Reshaping a minibinder against a ferritin-like protein

The starting design is an 80-residue minibinder that lies against a ferritin-like domain-containing protein from Halobacteria, mainly through its third helix. All structures here are models, so every effect on binding is a prediction, not a measurement.

Target sequence: MSSDLPTLASFVNDFTEEYRIKMENAVEKYFTDEYFDSLGGPLAMMQKQFASQAWREFYIGCLPPARQMTQIYEIGDPYDRDRDLIVGLGEQIRDEVKHAKIYANLSEQVGVPCDLATWTADNYDRLVAKCRLATEWEKPQYIAAGFQVSTEIVAAETSRRMGEYVENDYPEIAKTLFDVTSDEGDHIHCGRLIVKRFATEDDFDFMHEIAEKKYNAALRILESL

Starting binder: EDVTKEDLKKLMDEFIDVAEKAFTEGSLSFESLDPETKEKLKKLFEKIEKAYKYLKDKYGNAEVYNFQQIYIAMIEFLFF

The binder's third helix runs from the target's Tyr35 and Leu39 past Ile221 to Lys214. Its first helix lies by the target's Arg126 and Leu127, and its second reaches Arg220 and Ser224. Each trial modifies the incumbent, the best design so far. Swapped residues always belong to the binder, and their contact partners to the target.

Trial 1. What happens with I16L and I72Q, where Ile16 rests against Asn123 and Leu127, and Ile72 against Ile221?

Result: Computed binding goes up, and this becomes the incumbent. Leu16 only grazes Arg126, while Gln72 keeps the Ile221 contact. Glutamine may suit a spot near the target's polar Arg56 and Ser224, but neither swap is tested alone.

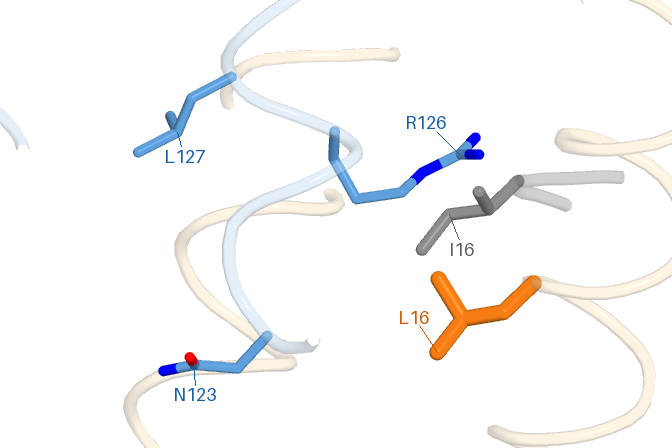
I16L by the target's Asn123, Arg126 and Leu127, with the old side chain gray, the new one orange and target residues blue. The close-ups each come from a single predicted structure, whose polar contacts are dashed; the discussion ignores those that don't recur across predictions.

Trial 2. Glu49 forms a salt bridge with Arg220, and Phe77 now has no steady partner. How do E49W and F77W fare?

Result: Predicted binding is much weaker. Trp77 reaches Leu127 and Cys131, but Trp49 holds nothing. Losing the charge pair may outweigh the added packing.

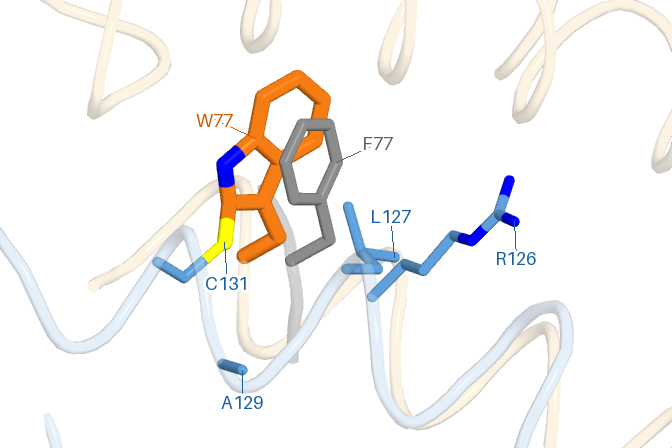
F77W near the target's Leu127 and Cys131.

Trial 3. What about Y71L and Q72W, replacing side chains that lean on Ser224 and Ile221, respectively?

Result: The variant falls far behind in the prediction, with no reliable placement on the target. Tryptophan may be too bulky here, or the tyrosine may be missed.

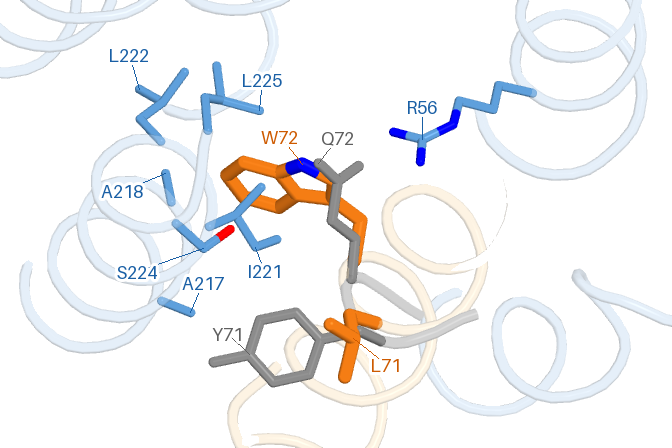
Q72W and Y71L, overlaid on the earlier pose, near the target's Ile221 and Ser224.

Trial 4. Leu16 brushes Arg126, while Tyr65 lies against Leu39 and Lys48 and hydrogen-bonds to the lysine's backbone. What do L16M and Y65R do?

Result: Computed binding drops sharply. Met16 finds no lasting partner, and Arg65 leaves Leu39 and puts its positive charge beside Lys48. Repulsion probably contributes, and the binder's Asn61 also loses its contacts.

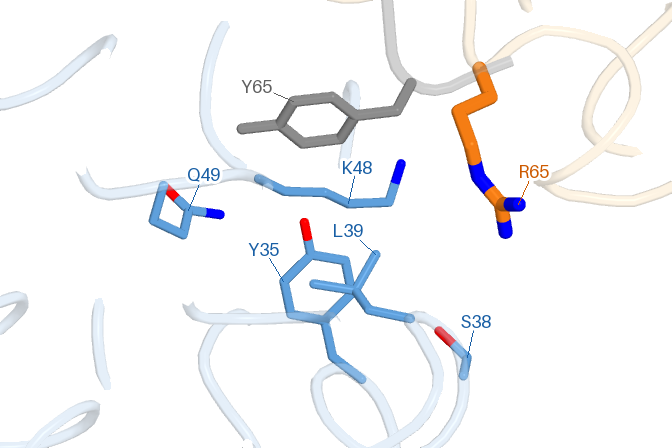
Y65R beside the target's Leu39 and Lys48.

Trial 5. How do F15H, A19W, S29L and F80Y work together? Phe15 and Ala19 lack steady contacts, Ser29 hydrogen-bonds to Glu136, and Phe80 sits against Lys214 and Ala217.

Result: They badly underperform in silico. The model cannot place the binder with confidence, so contacts cannot tell us which swap is responsible.

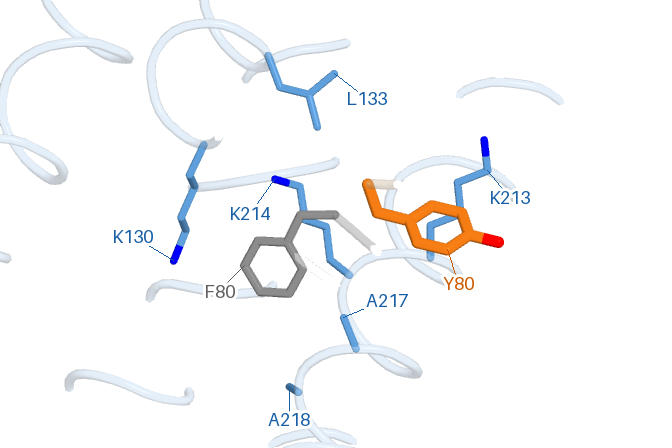
F80Y, overlaid on the earlier pose, near the target's Lys214 and Ala217.

Trial 6. Phe45 skims Arg220, while Asn61 nestles against Tyr35 and Ser38, hydrogen-bonding to the serine. What follows from F45Q and N61Y?

Result: Predicted binding is far weaker, and the pose is uncertain. A large ring may not fit the asparagine's niche, though losing Phe45 could also unsettle the binder's fold.

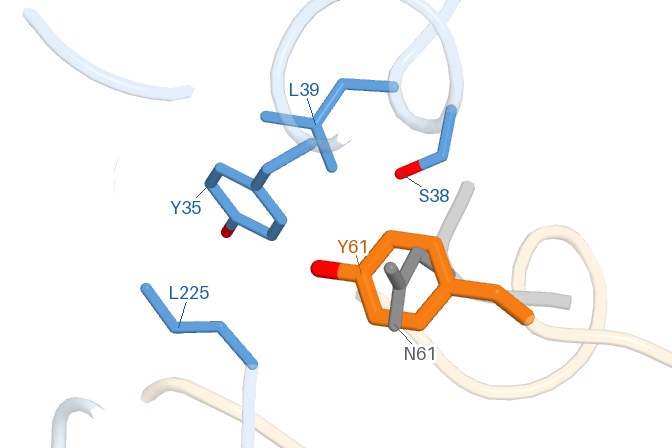
N61Y, overlaid on the earlier pose, near the target's Tyr35 and Ser38.

Trial 7. What if the third helix takes Q69N, Y71T, A73Y and I75F? Gln69 lightly touches Ser52, Arg56 and Tyr124, Tyr71 meets Ser224, Ala73 has no steady partner, and Ile75 covers Arg220 and Ile221.

Result: Computed binding falls steeply, and no dependable pose emerges. Two new rings may crowd this face, and Tyr71 is again removed.

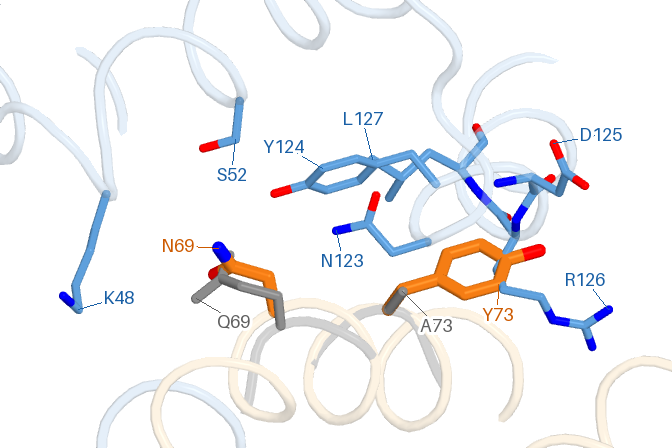
A73Y and Q69N, overlaid on the earlier pose, near the target's Ser52 and Tyr124.

Trial 8. Gln72 and Ile75 both touch Ile221, and Ile75 also meets Arg220. Where do Q72F and I75V lead?

Result: Predicted binding is about the same, so the incumbent stays. Both positions keep their partners, Phe72 adds Leu225, and Val75 adds Ala217. A ring at 72 evidently can fit, at least alongside the smaller valine.

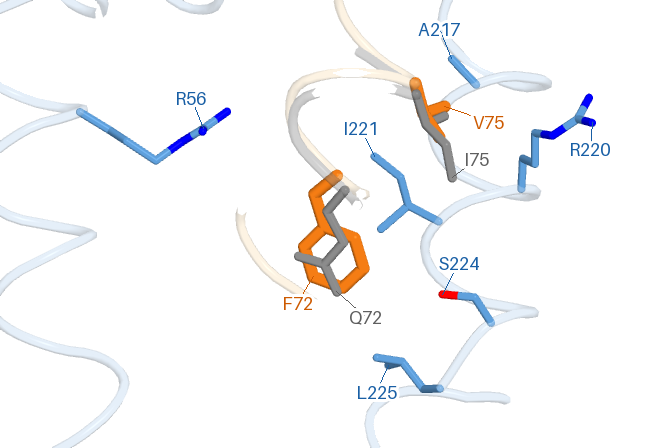
I75V and Q72F by the target's Ala217, Arg220, Ile221 and Leu225.

Trial 9. What comes of L28F and F77D, given that Leu28 rests on Arg132 and Phe77 has no firm contact?

Result: The pair comes out far behind in the prediction, and the binder shifts. Phe28 meets Leu133 and forms a backbone hydrogen bond with Ala134, while Asp77 pairs with Lys214. These gains may cost the original fit, as the binder loses contacts at the target's Ser38 and Arg220.

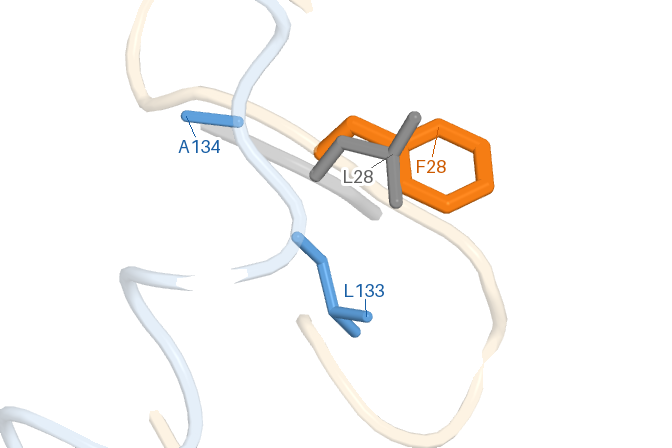
L28F near the target's Leu133 and Ala134, with the old binder overlaid on the new pose.

Trial 10. Leu28 lies on Arg132, and Glu76 forms a salt bridge with Arg56 and touches Ile221. How do L28E and E76M compare?

Result: This variant outperforms the incumbent in silico and replaces it. Glu28 only brushes Lys130 and Leu133, while Met76 settles against Ile60. Hydrophobic packing may be worth more here than the salt bridge, although the swaps are not separated.

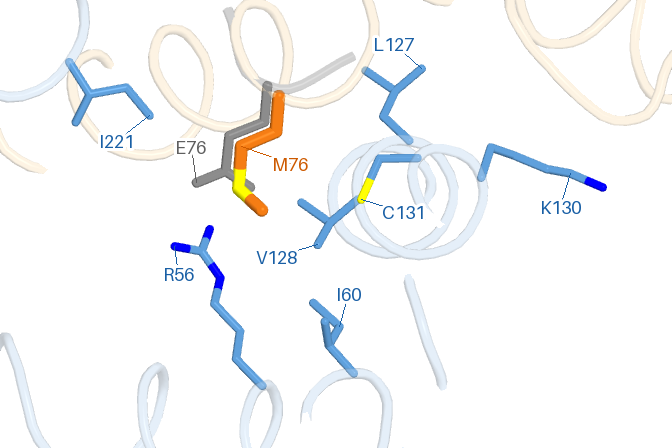
E76M near the target's Arg56, Ile60 and Val128.

Trial 11. What happens with N61P and I70V, when Asn61 holds Tyr35 and Ser38, and Ile70 lies on Tyr124?

Result: Computed binding goes down. Both new residues keep those neighbors, but proline cannot donate the hydrogen bond to Ser38, a plausible cause.

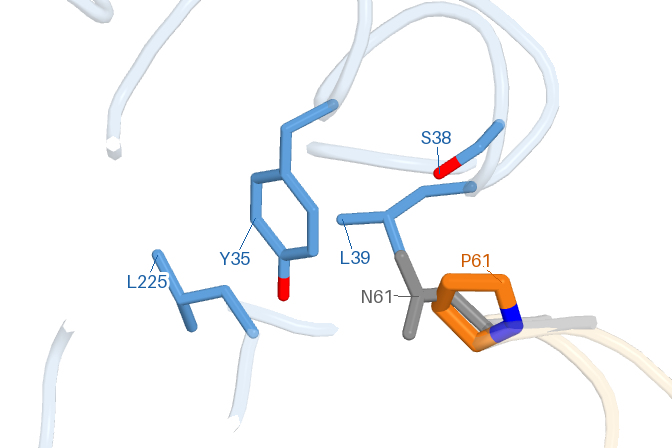
N61P beside the target's Tyr35 and Ser38.

Trial 12. Glu20 pairs with Arg126. Phe80 now contacts Cys131, Thr151 and Lys214, and its backbone hydrogen-bonds to that lysine. What do E20K and F80V bring?

Result: Predicted binding is much weaker, and the binder moves, taking Lys20 to Trp137 and Val80 to Phe58. Reversing a charge and shrinking a ring probably remove two anchors.

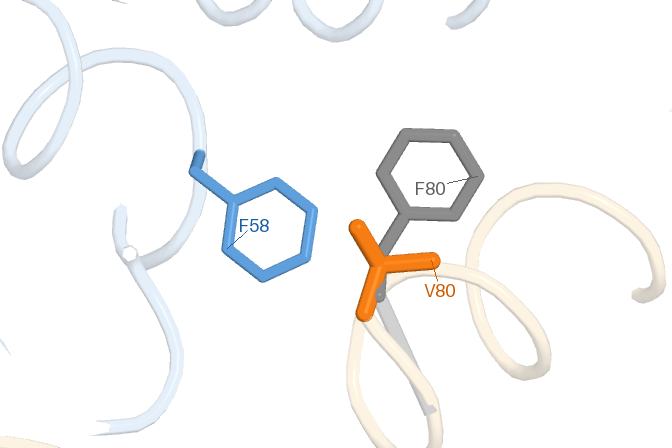
F80V by the target's Phe58, with the old binder overlaid on the new pose.

Trial 13. How about L16V, A19T, E31Y and F77L? Leu16 now contacts Asn123, Tyr124 and Leu127, Ala19 grazes Leu127, Glu31 meets Ala134, and Phe77 covers Leu127 and Lys130.

Result: The set underperforms heavily in silico, leaving the pose unresolved. Smaller side chains may loosen the packing around Leu127, but no single swap can be blamed.

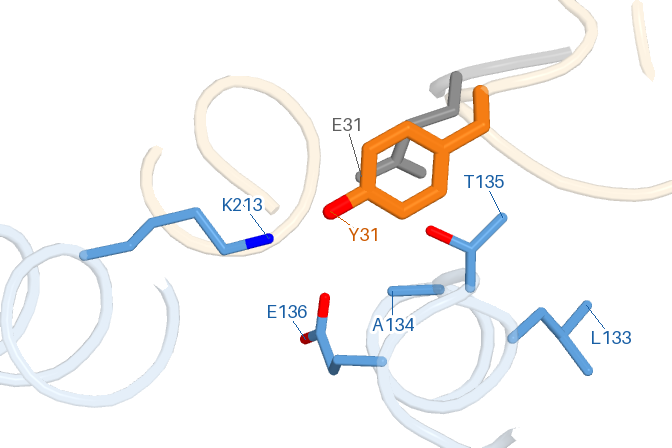
E31Y, overlaid on the earlier pose, near the target's Ala134 and Glu136.

Trial 14. Glu31 touches Ala134, and Tyr52 just reaches Ser224. What is the effect of E31M and Y52M?

Result: Computed binding plunges, and the binder has no trustworthy placement. Such light contacts do not explain so large a loss.

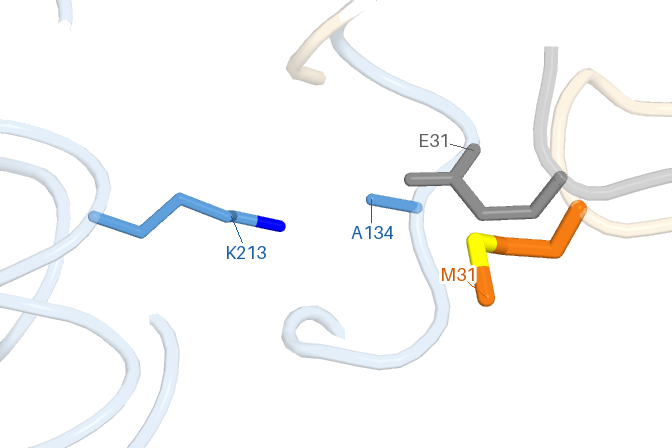
E31M, overlaid on the earlier pose, near the target's Ala134 and Lys213.

Trial 15. What do E20D and N61T do to Glu20's salt bridge with Arg126 and Asn61's hold on Tyr35 and Ser38?

Result: They come out behind in the prediction. The shorter Asp20 keeps the bridge but loses its packing, and Thr61 retains only Tyr35. A missing Ser38 hydrogen bond again accompanies a decline, suggesting that it matters.

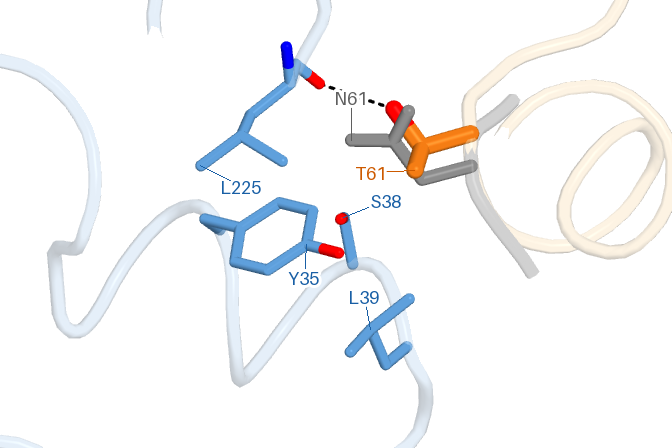
N61T beside the target's Tyr35 and Ser38.

Trial 16. What of F23L, K53F, Y65F and Q68M? Phe23 covers Leu127 and Lys130, Lys53 has no steady partner, Tyr65 lies on Leu39 and Lys48 with a hydrogen bond to the lysine's backbone, and Gln68 hydrogen-bonds to Tyr35.

Result: Predicted binding is stronger, making this the incumbent. Leu23 keeps Lys130, Phe53 reaches Glu223 and Ser224, Phe65 covers Leu39, Lys48 and Gln49, and Met68 meets Ser224 and Leu225. Broader packing around the target's C-terminal end may repay the two lost hydrogen bonds, though the credit belongs to the group.

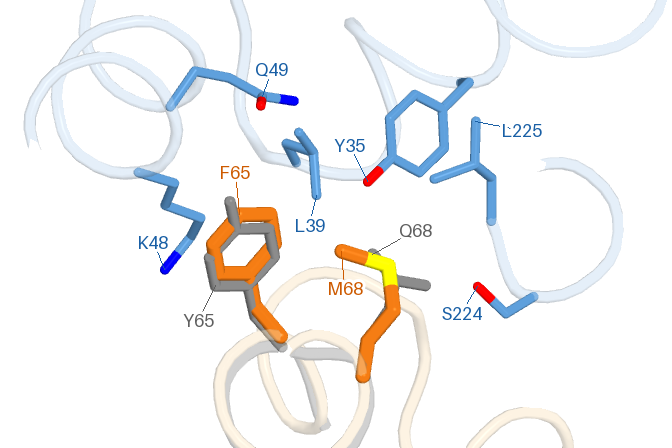
Y65F and Q68M by the target's Leu39, Lys48, Ser224 and Leu225.

Trial 17. Neither Met12 nor Thr24 has a steady partner. How do M12Q and T24D fare?

Result: Computed binding is essentially unchanged, and the incumbent stays. The new residues also make no lasting target contact, which probably explains the tolerance.

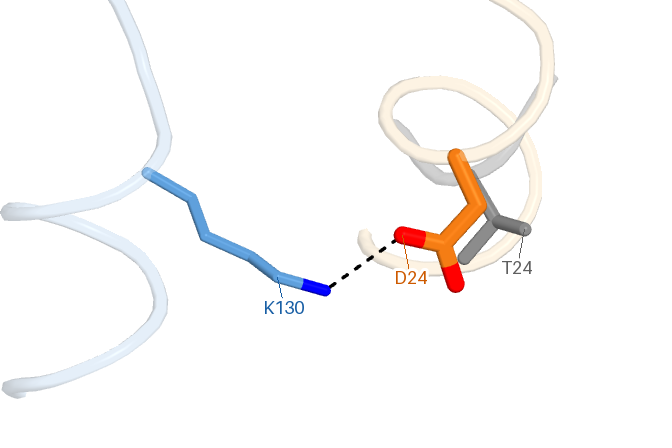
T24D near the target's Lys130.

Trial 18. What follows from F53R, Y71S, Q72L and F79Q? Phe53 rests on Glu223 and Ser224, Tyr71 on Ser224, and Phe79 on Arg220. Gln72 touches Ile221 and hydrogen-bonds to its backbone, Arg56 and Ser224.

Result: Predicted binding is far weaker, with no credible pose. Removing three rings and a hydrogen-bond network probably strips too much from one patch.

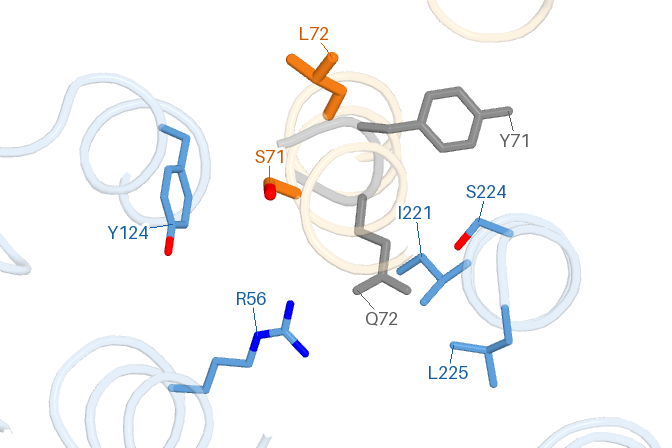
Q72L and Y71S, overlaid on the earlier pose, near the target's Arg56, Ile221 and Ser224.

The best design comes from trial 16 and carries I16L, F23L, L28E, K53F, Y65F, Q68M, I72Q and E76M. It comes out far ahead of the start in the prediction, with a confidently modeled interface.

Final binder: EDVTKEDLKKLMDEFLDVAEKALTEGSESFESLDPETKEKLKKLFEKIEKAYFYLKDKYGNAEVFNFMQIYQAMIMFLFF

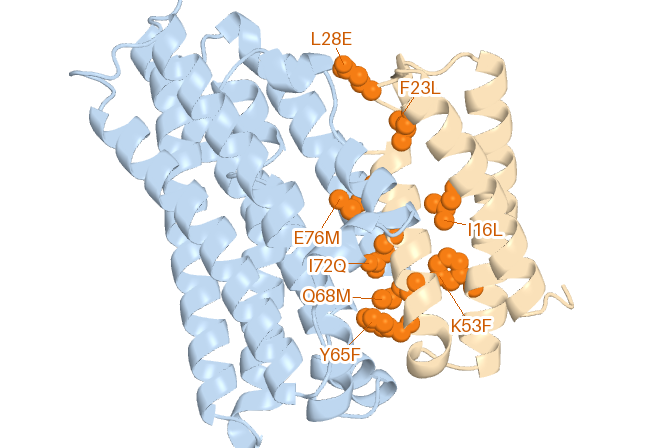
The final complex, with the target pale blue, the binder pale orange and side chains changed from the start as orange spheres.

What does this target want? Since swaps came in groups, each preference is an inference. The predictions favor broad packing along the target's Arg220 to Leu225, supplied by the binder's Phe53, Met68, Tyr71, Ile75 and Phe79. They also favor Phe65 against the target's Leu39 and Lys48, Leu16 and Phe77 against Leu127, Met76 near Ile60 and Val128, and Phe80 by Lys214.

Among polar binder residues, they favor Asn61 bonding to the target's Ser38, and glutamates at 20 and 49 facing Arg126 and Arg220. Gln72 supplies several hydrogen bonds, although phenylalanine there does about as well when paired with Val75.

The predictions argue against positive charge facing the target's Lys48 or Arg126, and against replacing the binder's Asn61, Tyr71, Phe77 or Phe80: every variant that changes one of these falls behind in silico.